The target is a cytochrome c domain-containing protein from Alphaproteobacteria.

Target sequence: MKMRRVLATIAVLSLAQNRVLAQEMSYGETEFLASCAVCHGEDGKGHGPLAPELVRQPADLTRLSDRNGGDFPYNRVFAVIDGRYTVPGHGNREMPVWGRQFLEQDVKMYGPSGGEILTTERIHELTGYVQSIQR

Starting minibinder: MRRRRLFEPLVAINAIFVLATVRAQRGPDDRETLRRARRAYARYLESQGVPDDLIYEAVYLSR

The predicted pose of the binder on its target:
């Protein structure tokens, strides 16, 4: 009786682990690892490999909901990543203006309208990923 | 080939942008900081499985 329950538990855990290991990364996780983690760290805690070379330590992205009363500040995070509306004509010197950088890339590949759509979706994917790593 | 990864187009463009951010924060005369930043970024990309030729192009040849 106990052996059957242990074997069933192990099998369930193995299937869950296999699905996690075999699952492709989301676009949001892919974008985060490509654009953010070198500064913020793969864990999002602000101690990425490039952090010692920056003037300011990158923020701990896992604490944003906690510091906002338990609610993830989605629109604010989106706007900070985008960066285009808060500093017209200037980059945020503490963090790249990803909205501008993405748009420059995406317009080259998909034209003005398609590029704007893709840029917006990439920032949504990043924002959603940051939401997913909240503690 | 079928090994196209979502990282390849992001890596080259992102490296230019990220390293420009370090340069903007530290100023153009802080070459030692930029050298350390390039090295740290290259090691990061290697840890993510980025091919060495793309790392070299993105980190050292782009700027």
């Amino acid at each position: 009786m106990k052996m059957r329950r242990v074997l069933a538990t192990i099998a369930v855990l193995s299937l869950a682990q296999n699905r996690v290991l075999a699952q492709e990364m989301s676009y949001g996780e892919t974008e985060f690892l490509a654009s953010c983690a070198v500064c913020h760290g793969e864990d999002g805690k602000g101690h990425g490999p490039l952090a010692p070379e920056l003037v300011r330590q990158p923020a701990d992205l896992t604490r944003l909901s906690d510091r906002n009363g338990g609610d993830f500040p989605y629109n604010r995070v989106f706007a900070v990543i985008d960066g285009r509306y808060t500093v017209p004509g200037h980059g945020n010197r503490e963090m790249p203006v990803w909205g501008r950088q993405f748009l420059e890339q995406d317009v080259k590949m998909y034209g003005p309208s398609g590029g704007e759509i893709l840029t917006t979706e990439r920032i949504h994917e990043l924002t959603g990923y940051v939401q997913s790593i909240q503690r | 080939m079928r090994r196209r990864r979502l990282f390849e187009p992001l890596v080259a463009i992102n490296a230019i942008f990220v390293l420009a951010t370090v340069r903007a924060q530290r100023g153009p005369d802080d070459r030692e900081t930029l050298r350390r930043a390039r090295r740290a970024y290259a090691r990061y990309l290697e840890s993510q499985g980025v091919p060495d030729d793309l790392i070299y192009e993105a980190v050292y040849l782009s700027r």

Every structure and binding outcome here comes from prediction, and none has been measured.

## Design 1: V11A

V11A versus the starting binder: the predicted advantage goes to the variant. On the binder's first helix, valine has no steady partner, while alanine settles against target A34. Perhaps the smaller side chain lets the helices fit more closely. This becomes our template, the best design so far, on which we make the next substitutions.

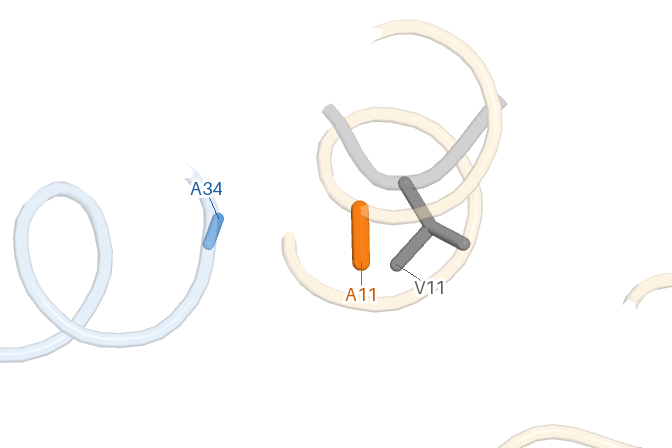
V11A beside target A34, with the old side chain gray, the new one orange and the target blue. These views use one predicted model apiece and draw its polar contacts as dashes; the discussion ignores those that don't recur across predictions.

## Design 2: I13E, F17V

The I13E/F17V variant is predicted to bind better. Glutamate rests against target Q105, which isoleucine only grazes. One turn along, valine keeps phenylalanine's contacts with target P96, W98 and Q101, giving up V97. Binder N14 also gains a hydrogen bond to target Q101. We can't separate the two substitutions, and both go forward.

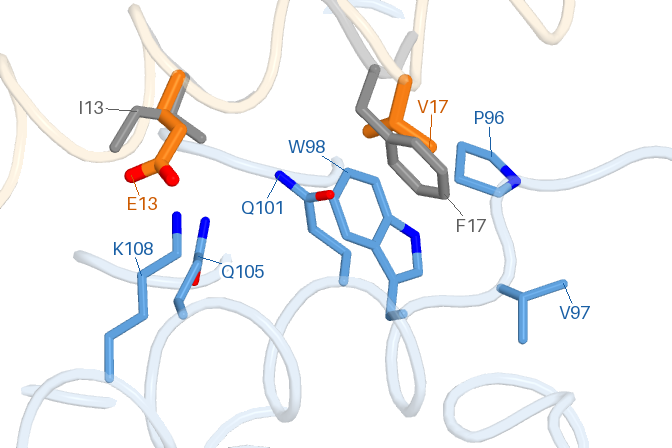
I13E and F17V near target P96, W98, Q101 and Q105.

## Design 3: L10I, N14T

With L10I and N14T, predicted affinity falls below the template's. Position 10 is loosely engaged either way. Asparagine 14, though, hydrogen-bonds to target S35, Q101, Q105 and the A34 backbone, while threonine keeps only the packing on target W98. Losing that amide is the likelier cause.

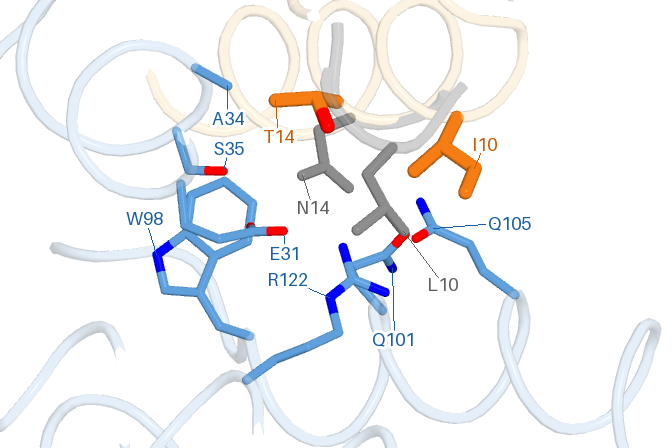
L10I and N14T among target A34, S35, W98 and Q105.

## Design 4: F7L, R26K

F7L and R26K against the template: the template has the computed advantage. Leucine retains phenylalanine's partners, target L33 and A34, though with less surface to offer. Lysine still lies against target V55 but lacks arginine's hydrogen bonds to the backbone of target E53 and L54. Either substitution could be responsible.

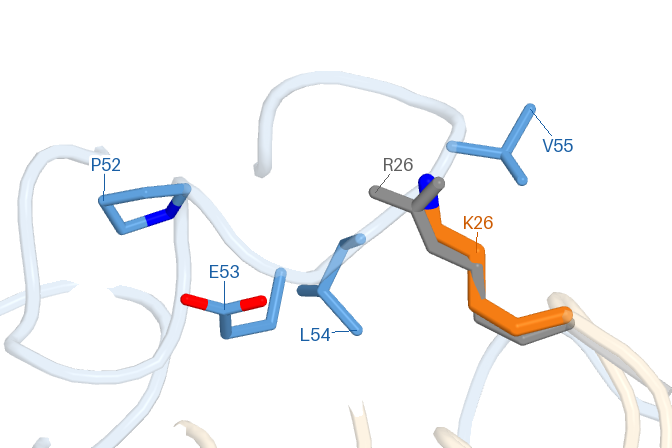
R26K beside target P52 through V55.

## Design 5: L10Y

The L10Y variant is expected to bind worse. Tyrosine leans on target Q105, which leucine only brushes, but binder R4, A11 and E13 lose their packing on target M25, A34 and Q105, respectively. In this setting the ring seems to unsettle its neighbours, despite a new salt bridge from binder E13 to target K108.

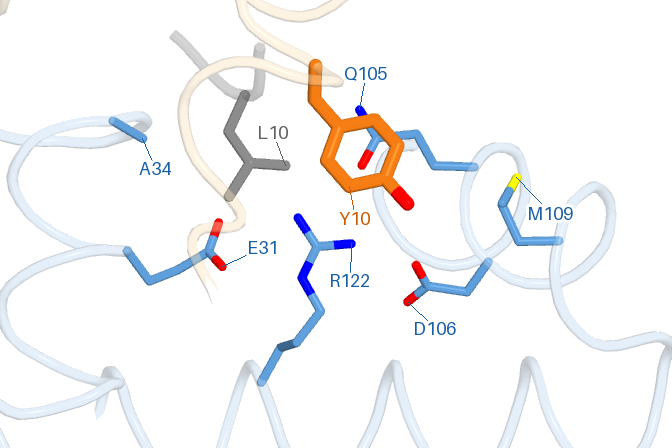
L10Y near target E31, Q105 and R122.

## Design 6: P9R, L10Y, V18L

With P9R, L10Y and V18L, modelled affinity improves on the template. Arginine reaches target M109, replacing a proline that has no steady contact and may strain the helix. Tyrosine now sits against target E31, Q105 and R122, and the longer leucine adds target V38 to its W98 contact. Notice that L10Y loses on its own, so the gain appears to need at least one companion. All three enter the template.

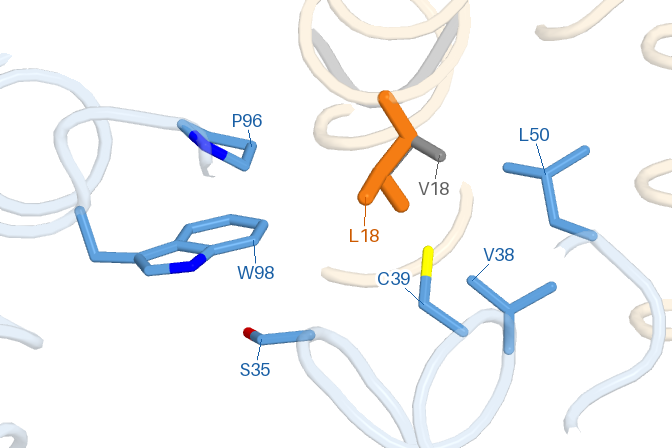
V18L near target V38, L50 and W98.

## Design 7: R3Y, N14W, A37K

R3Y, N14W and A37K versus the template: a large predicted advantage to the template. Tyrosine lies along target M25 to Y27 but forfeits arginine's salt bridge to target E24. Tryptophan packs widely yet makes none of asparagine's hydrogen bonds. On the second helix, lysine adds contact with target L50. Extra packing apparently can't repay the lost polar bonds.

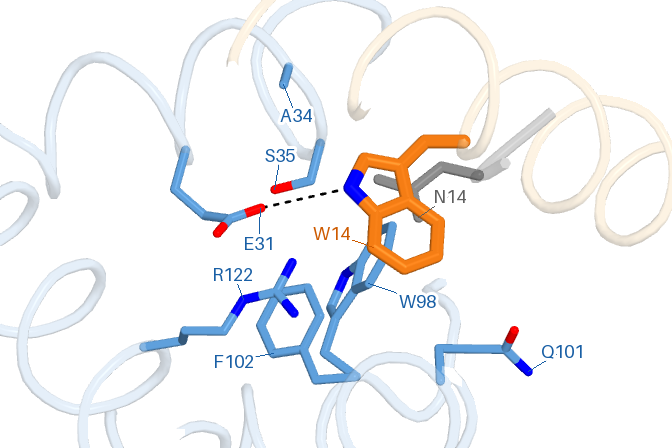
N14W among target A34, S35, W98 and F102.

## Design 8: Y10L, A11V, E13I

The Y10L/A11V/E13I variant is predicted to bind about equally well. All three restore starting residues: leucine and valine touch target A34, and isoleucine touches target Q105. Hydrogen bonds from binder positions 13 and 14 to target Q101 and Q105 disappear, perhaps offset by the nonpolar packing. We keep the template.

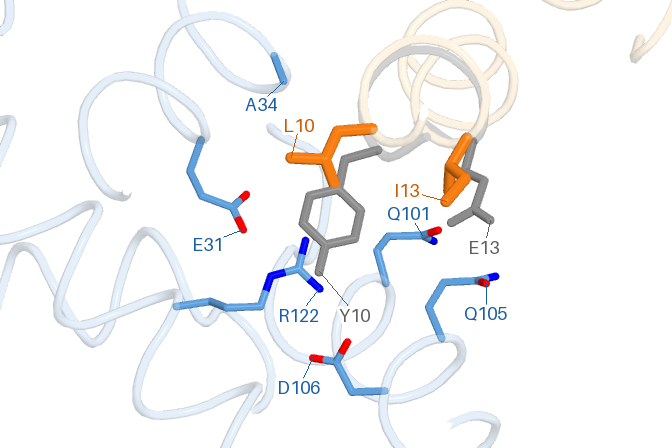
Y10L and E13I near target A34, Q101 and Q105.

## Design 9: F7K, Q25F

For F7K with Q25F, computed affinity drops. Lysine leaves the nonpolar patch at target L33 and A34 for T30. Phenylalanine at 25 lies along target N92 to E94, unable to reproduce glutamine's hydrogen bonds to the target backbone at V55 and E94. Both losses plausibly matter.

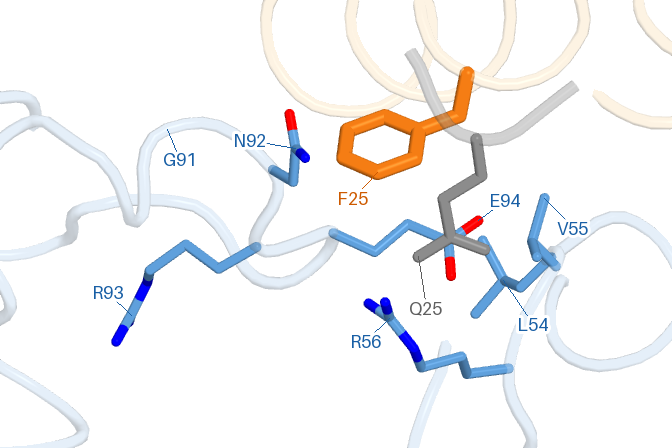
Q25F near target V55 and N92 through E94.

## Design 10: Y41V, S47R

Y41V and S47R against the template: a predicted tie. On the second helix, position 41 swaps target V38 for L50, and arginine forms a salt bridge with target E42 where serine has no lasting contact. Losses on the first helix, including binder V17's packing on target W98, may cancel the gain. Neither is kept.

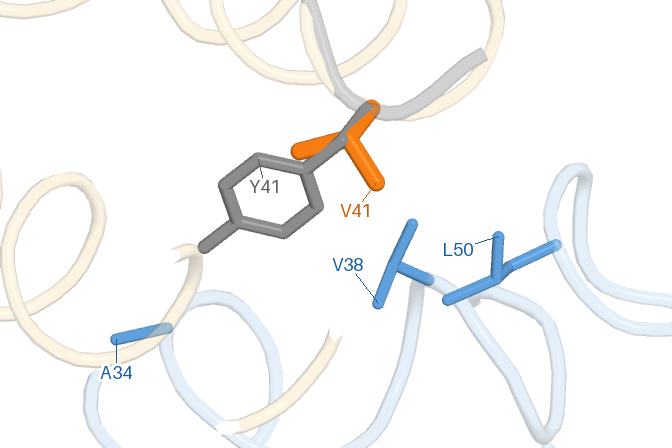
Y41V near target A34, V38 and L50.

## Design 11: A40R, Q48R

We expect the A40R/Q48R variant to bind much like the template. Alanine 40 only skims the target, whereas arginine spreads over target P49, L50 and P52 and pairs with E53. At 48, a hydrogen bond to target E42 becomes a salt bridge. Such pairs may gain little when water competes for them, and the template stands.

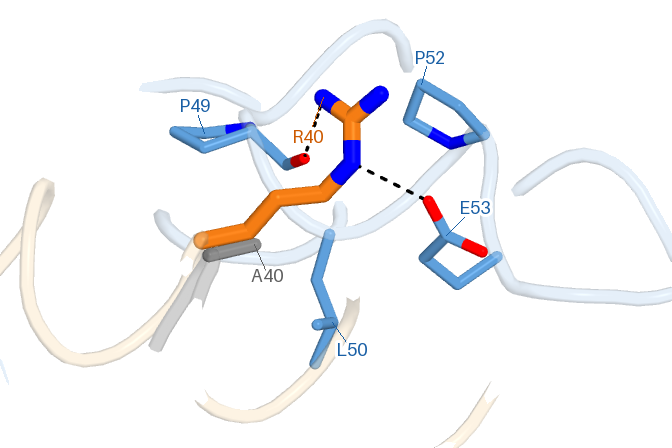
A40R beside target P49, L50, P52 and E53.

## Design 12: A24Y, R36H, A37L

With A24Y, R36H and A37L, predicted affinity falls sharply. Tyrosine meets target R93, as alanine does. But histidine loses arginine's salt bridge to target E53, position 37 shifts from E53 to target L50, and binder V22 loses both. That suggests the grip around target E53 matters, though no single substitution is isolated.

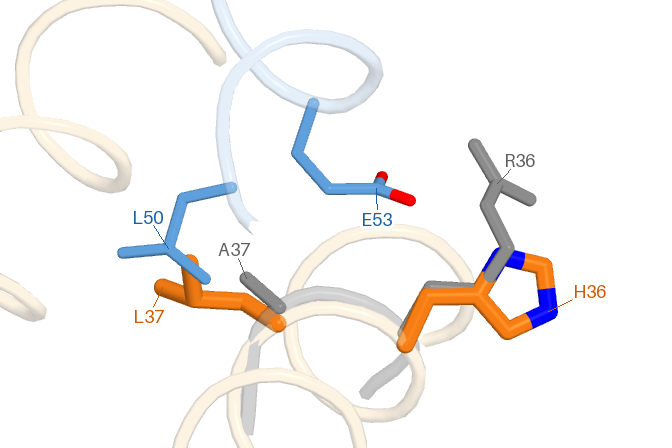
R36H and A37L beside target L50 and E53.

## Design 13: A11V, R26M, A37L

A11V, R26M and A37L versus the template: modelled binding favors the template. Valine sits more loosely on target A34 than alanine does, and binder N14 loses its bond to that backbone. Methionine drops arginine's hydrogen bonds to the backbone of target P52 through L54, while leucine adds target L50. Any of the three could contribute.

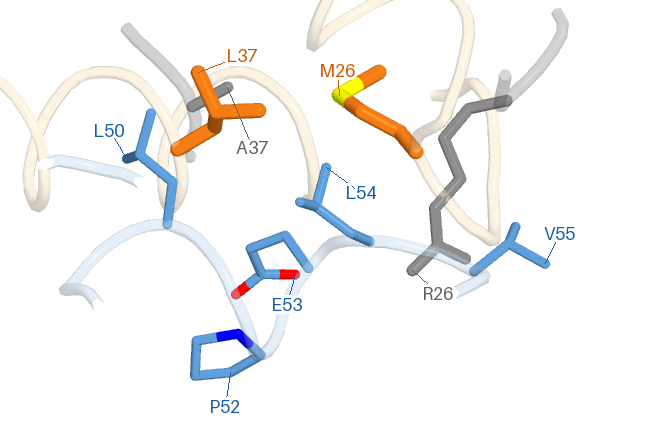
R26M and A37L near target L50, E53 and V55.

## Design 14: Q25Y

The Q25Y variant is predicted to bind worse. Glutamine links two target loops through the backbones of V55 and E94. Tyrosine bonds to the backbone of target R93 and engages only that loop. With this substitution standing alone, we can more safely infer that the bridging amide is useful.

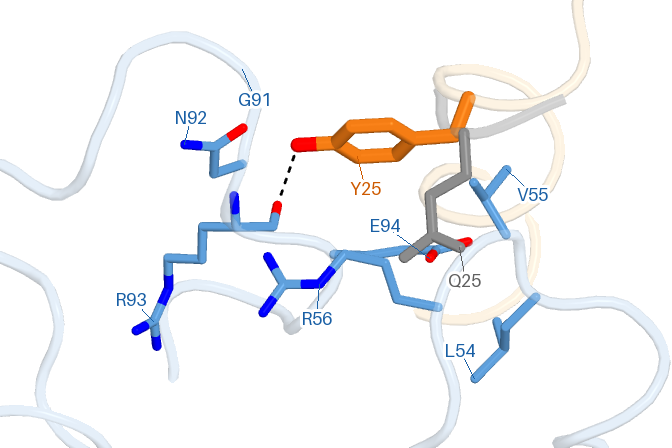
Q25Y near target V55, R93 and E94.

## Design 15: Y10E, N14W, V22W

For Y10E, N14W and V22W, expected affinity is diminished. Glutamate pairs with target R122 but sits near the like charge of target E31. Tryptophan 14 again sacrifices asparagine's hydrogen bonds, and tryptophan 22 trades contact with target L50 for a bond to the target's E53 backbone. Position 14 is a recurring suspect, though never changed alone.

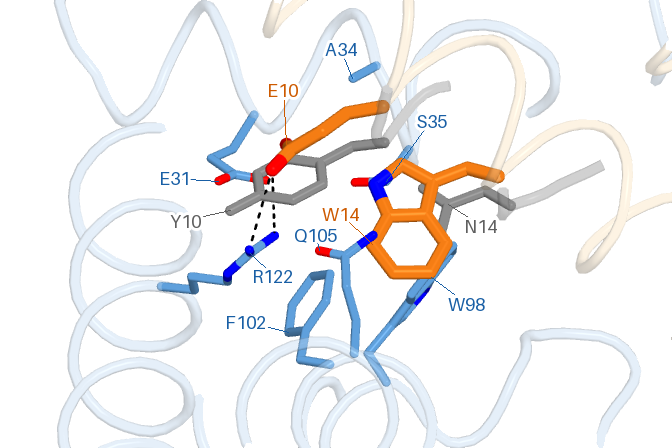
Y10E and N14W near target E31, S35, W98 and R122.

## Design 16: F7Q

F7Q against the template: the predicted advantage stays with the template. Glutamine hydrogen-bonds to the backbone of target L33 but gives up the ring's packing there. Binder R3 also loses its salt bridge to target E24. This patch seems to prefer a large nonpolar partner.

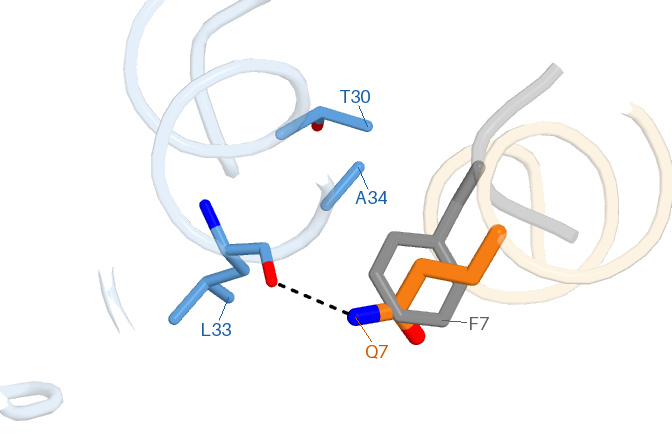
F7Q beside target T30, L33 and A34.

## Design 17: R9L, R63F

The R9L/R63F variant is computed to bind about equally well. Leucine loses arginine's contact with target M109, suggesting that contact is dispensable. Position 63, at the binder's tail, has no steady partner either way. The template is unchanged.

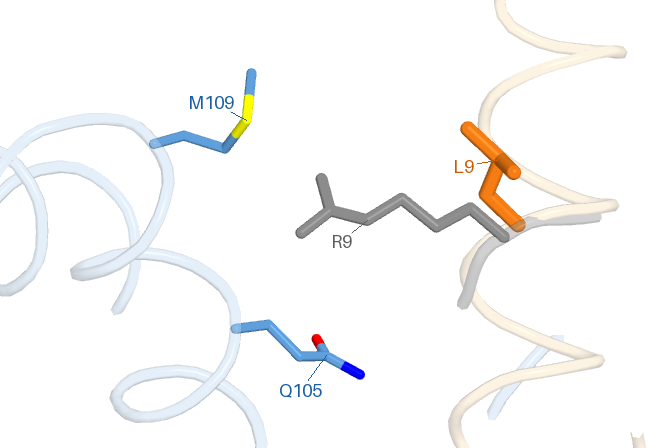
R9L near target Q105 and M109.

## Design 18: R26V, A40T

With R26V and A40T, predicted affinity is retained. Valine gives up arginine's hydrogen bonds to the target backbone, while threonine fits against target P49 and L50 more closely than alanine, and binder Q25 gains a bond to the backbone of target R56. Either these gains compensate or arginine's bonds matter less than they appear to. Neither substitution is adopted.

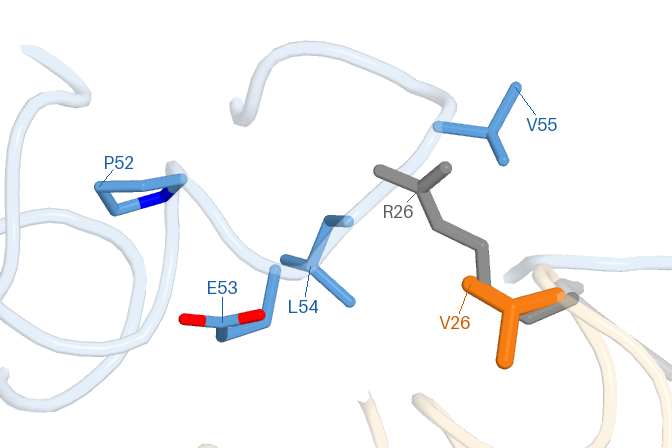
R26V beside target P52 through V55.

## What this target wants

Our best is design 6, carrying P9R, L10Y, V11A, I13E, F17V and V18L. It is predicted to bind far better than the start, with a confidently modelled interface.

Final sequence: MRRRRLFERYAAENAIVLLATVRAQRGPDDRETLRRARRAYARYLESQGVPDDLIYEAVYLSR

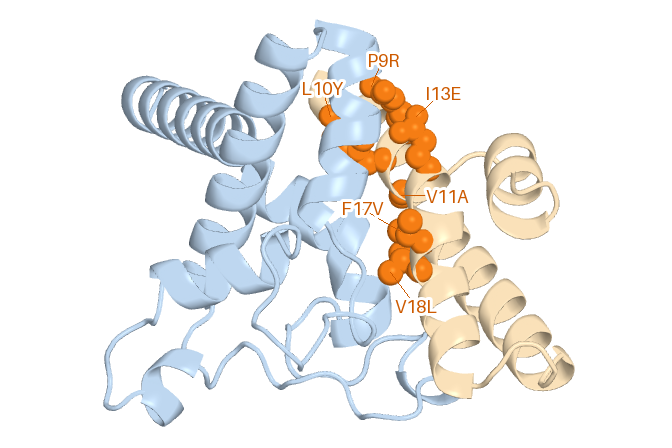
The final complex, with the target pale blue, the binder pale orange and the side chains that differ from the start as orange spheres.

So what do the predictions favor? The binder's first helix carries most of the interface, with two amides for hydrogen bonding: N14 beside target S35, and Q25 between the target's loops. Around them, the predictions favor phenylalanine at 7 and a small alanine at 11 against target A34, and aliphatic side chains at 17 and 18 against target W98. Tyrosine at 10 depends on its neighbours.

On the second helix, they favor keeping binder R36 and a small A37 against target E53, while extra arginines at 40, 47 and 48 bring no clear gain. They argue against polar residues at 7 and against aromatic rings in place of either amide, even when those rings find new surface to touch.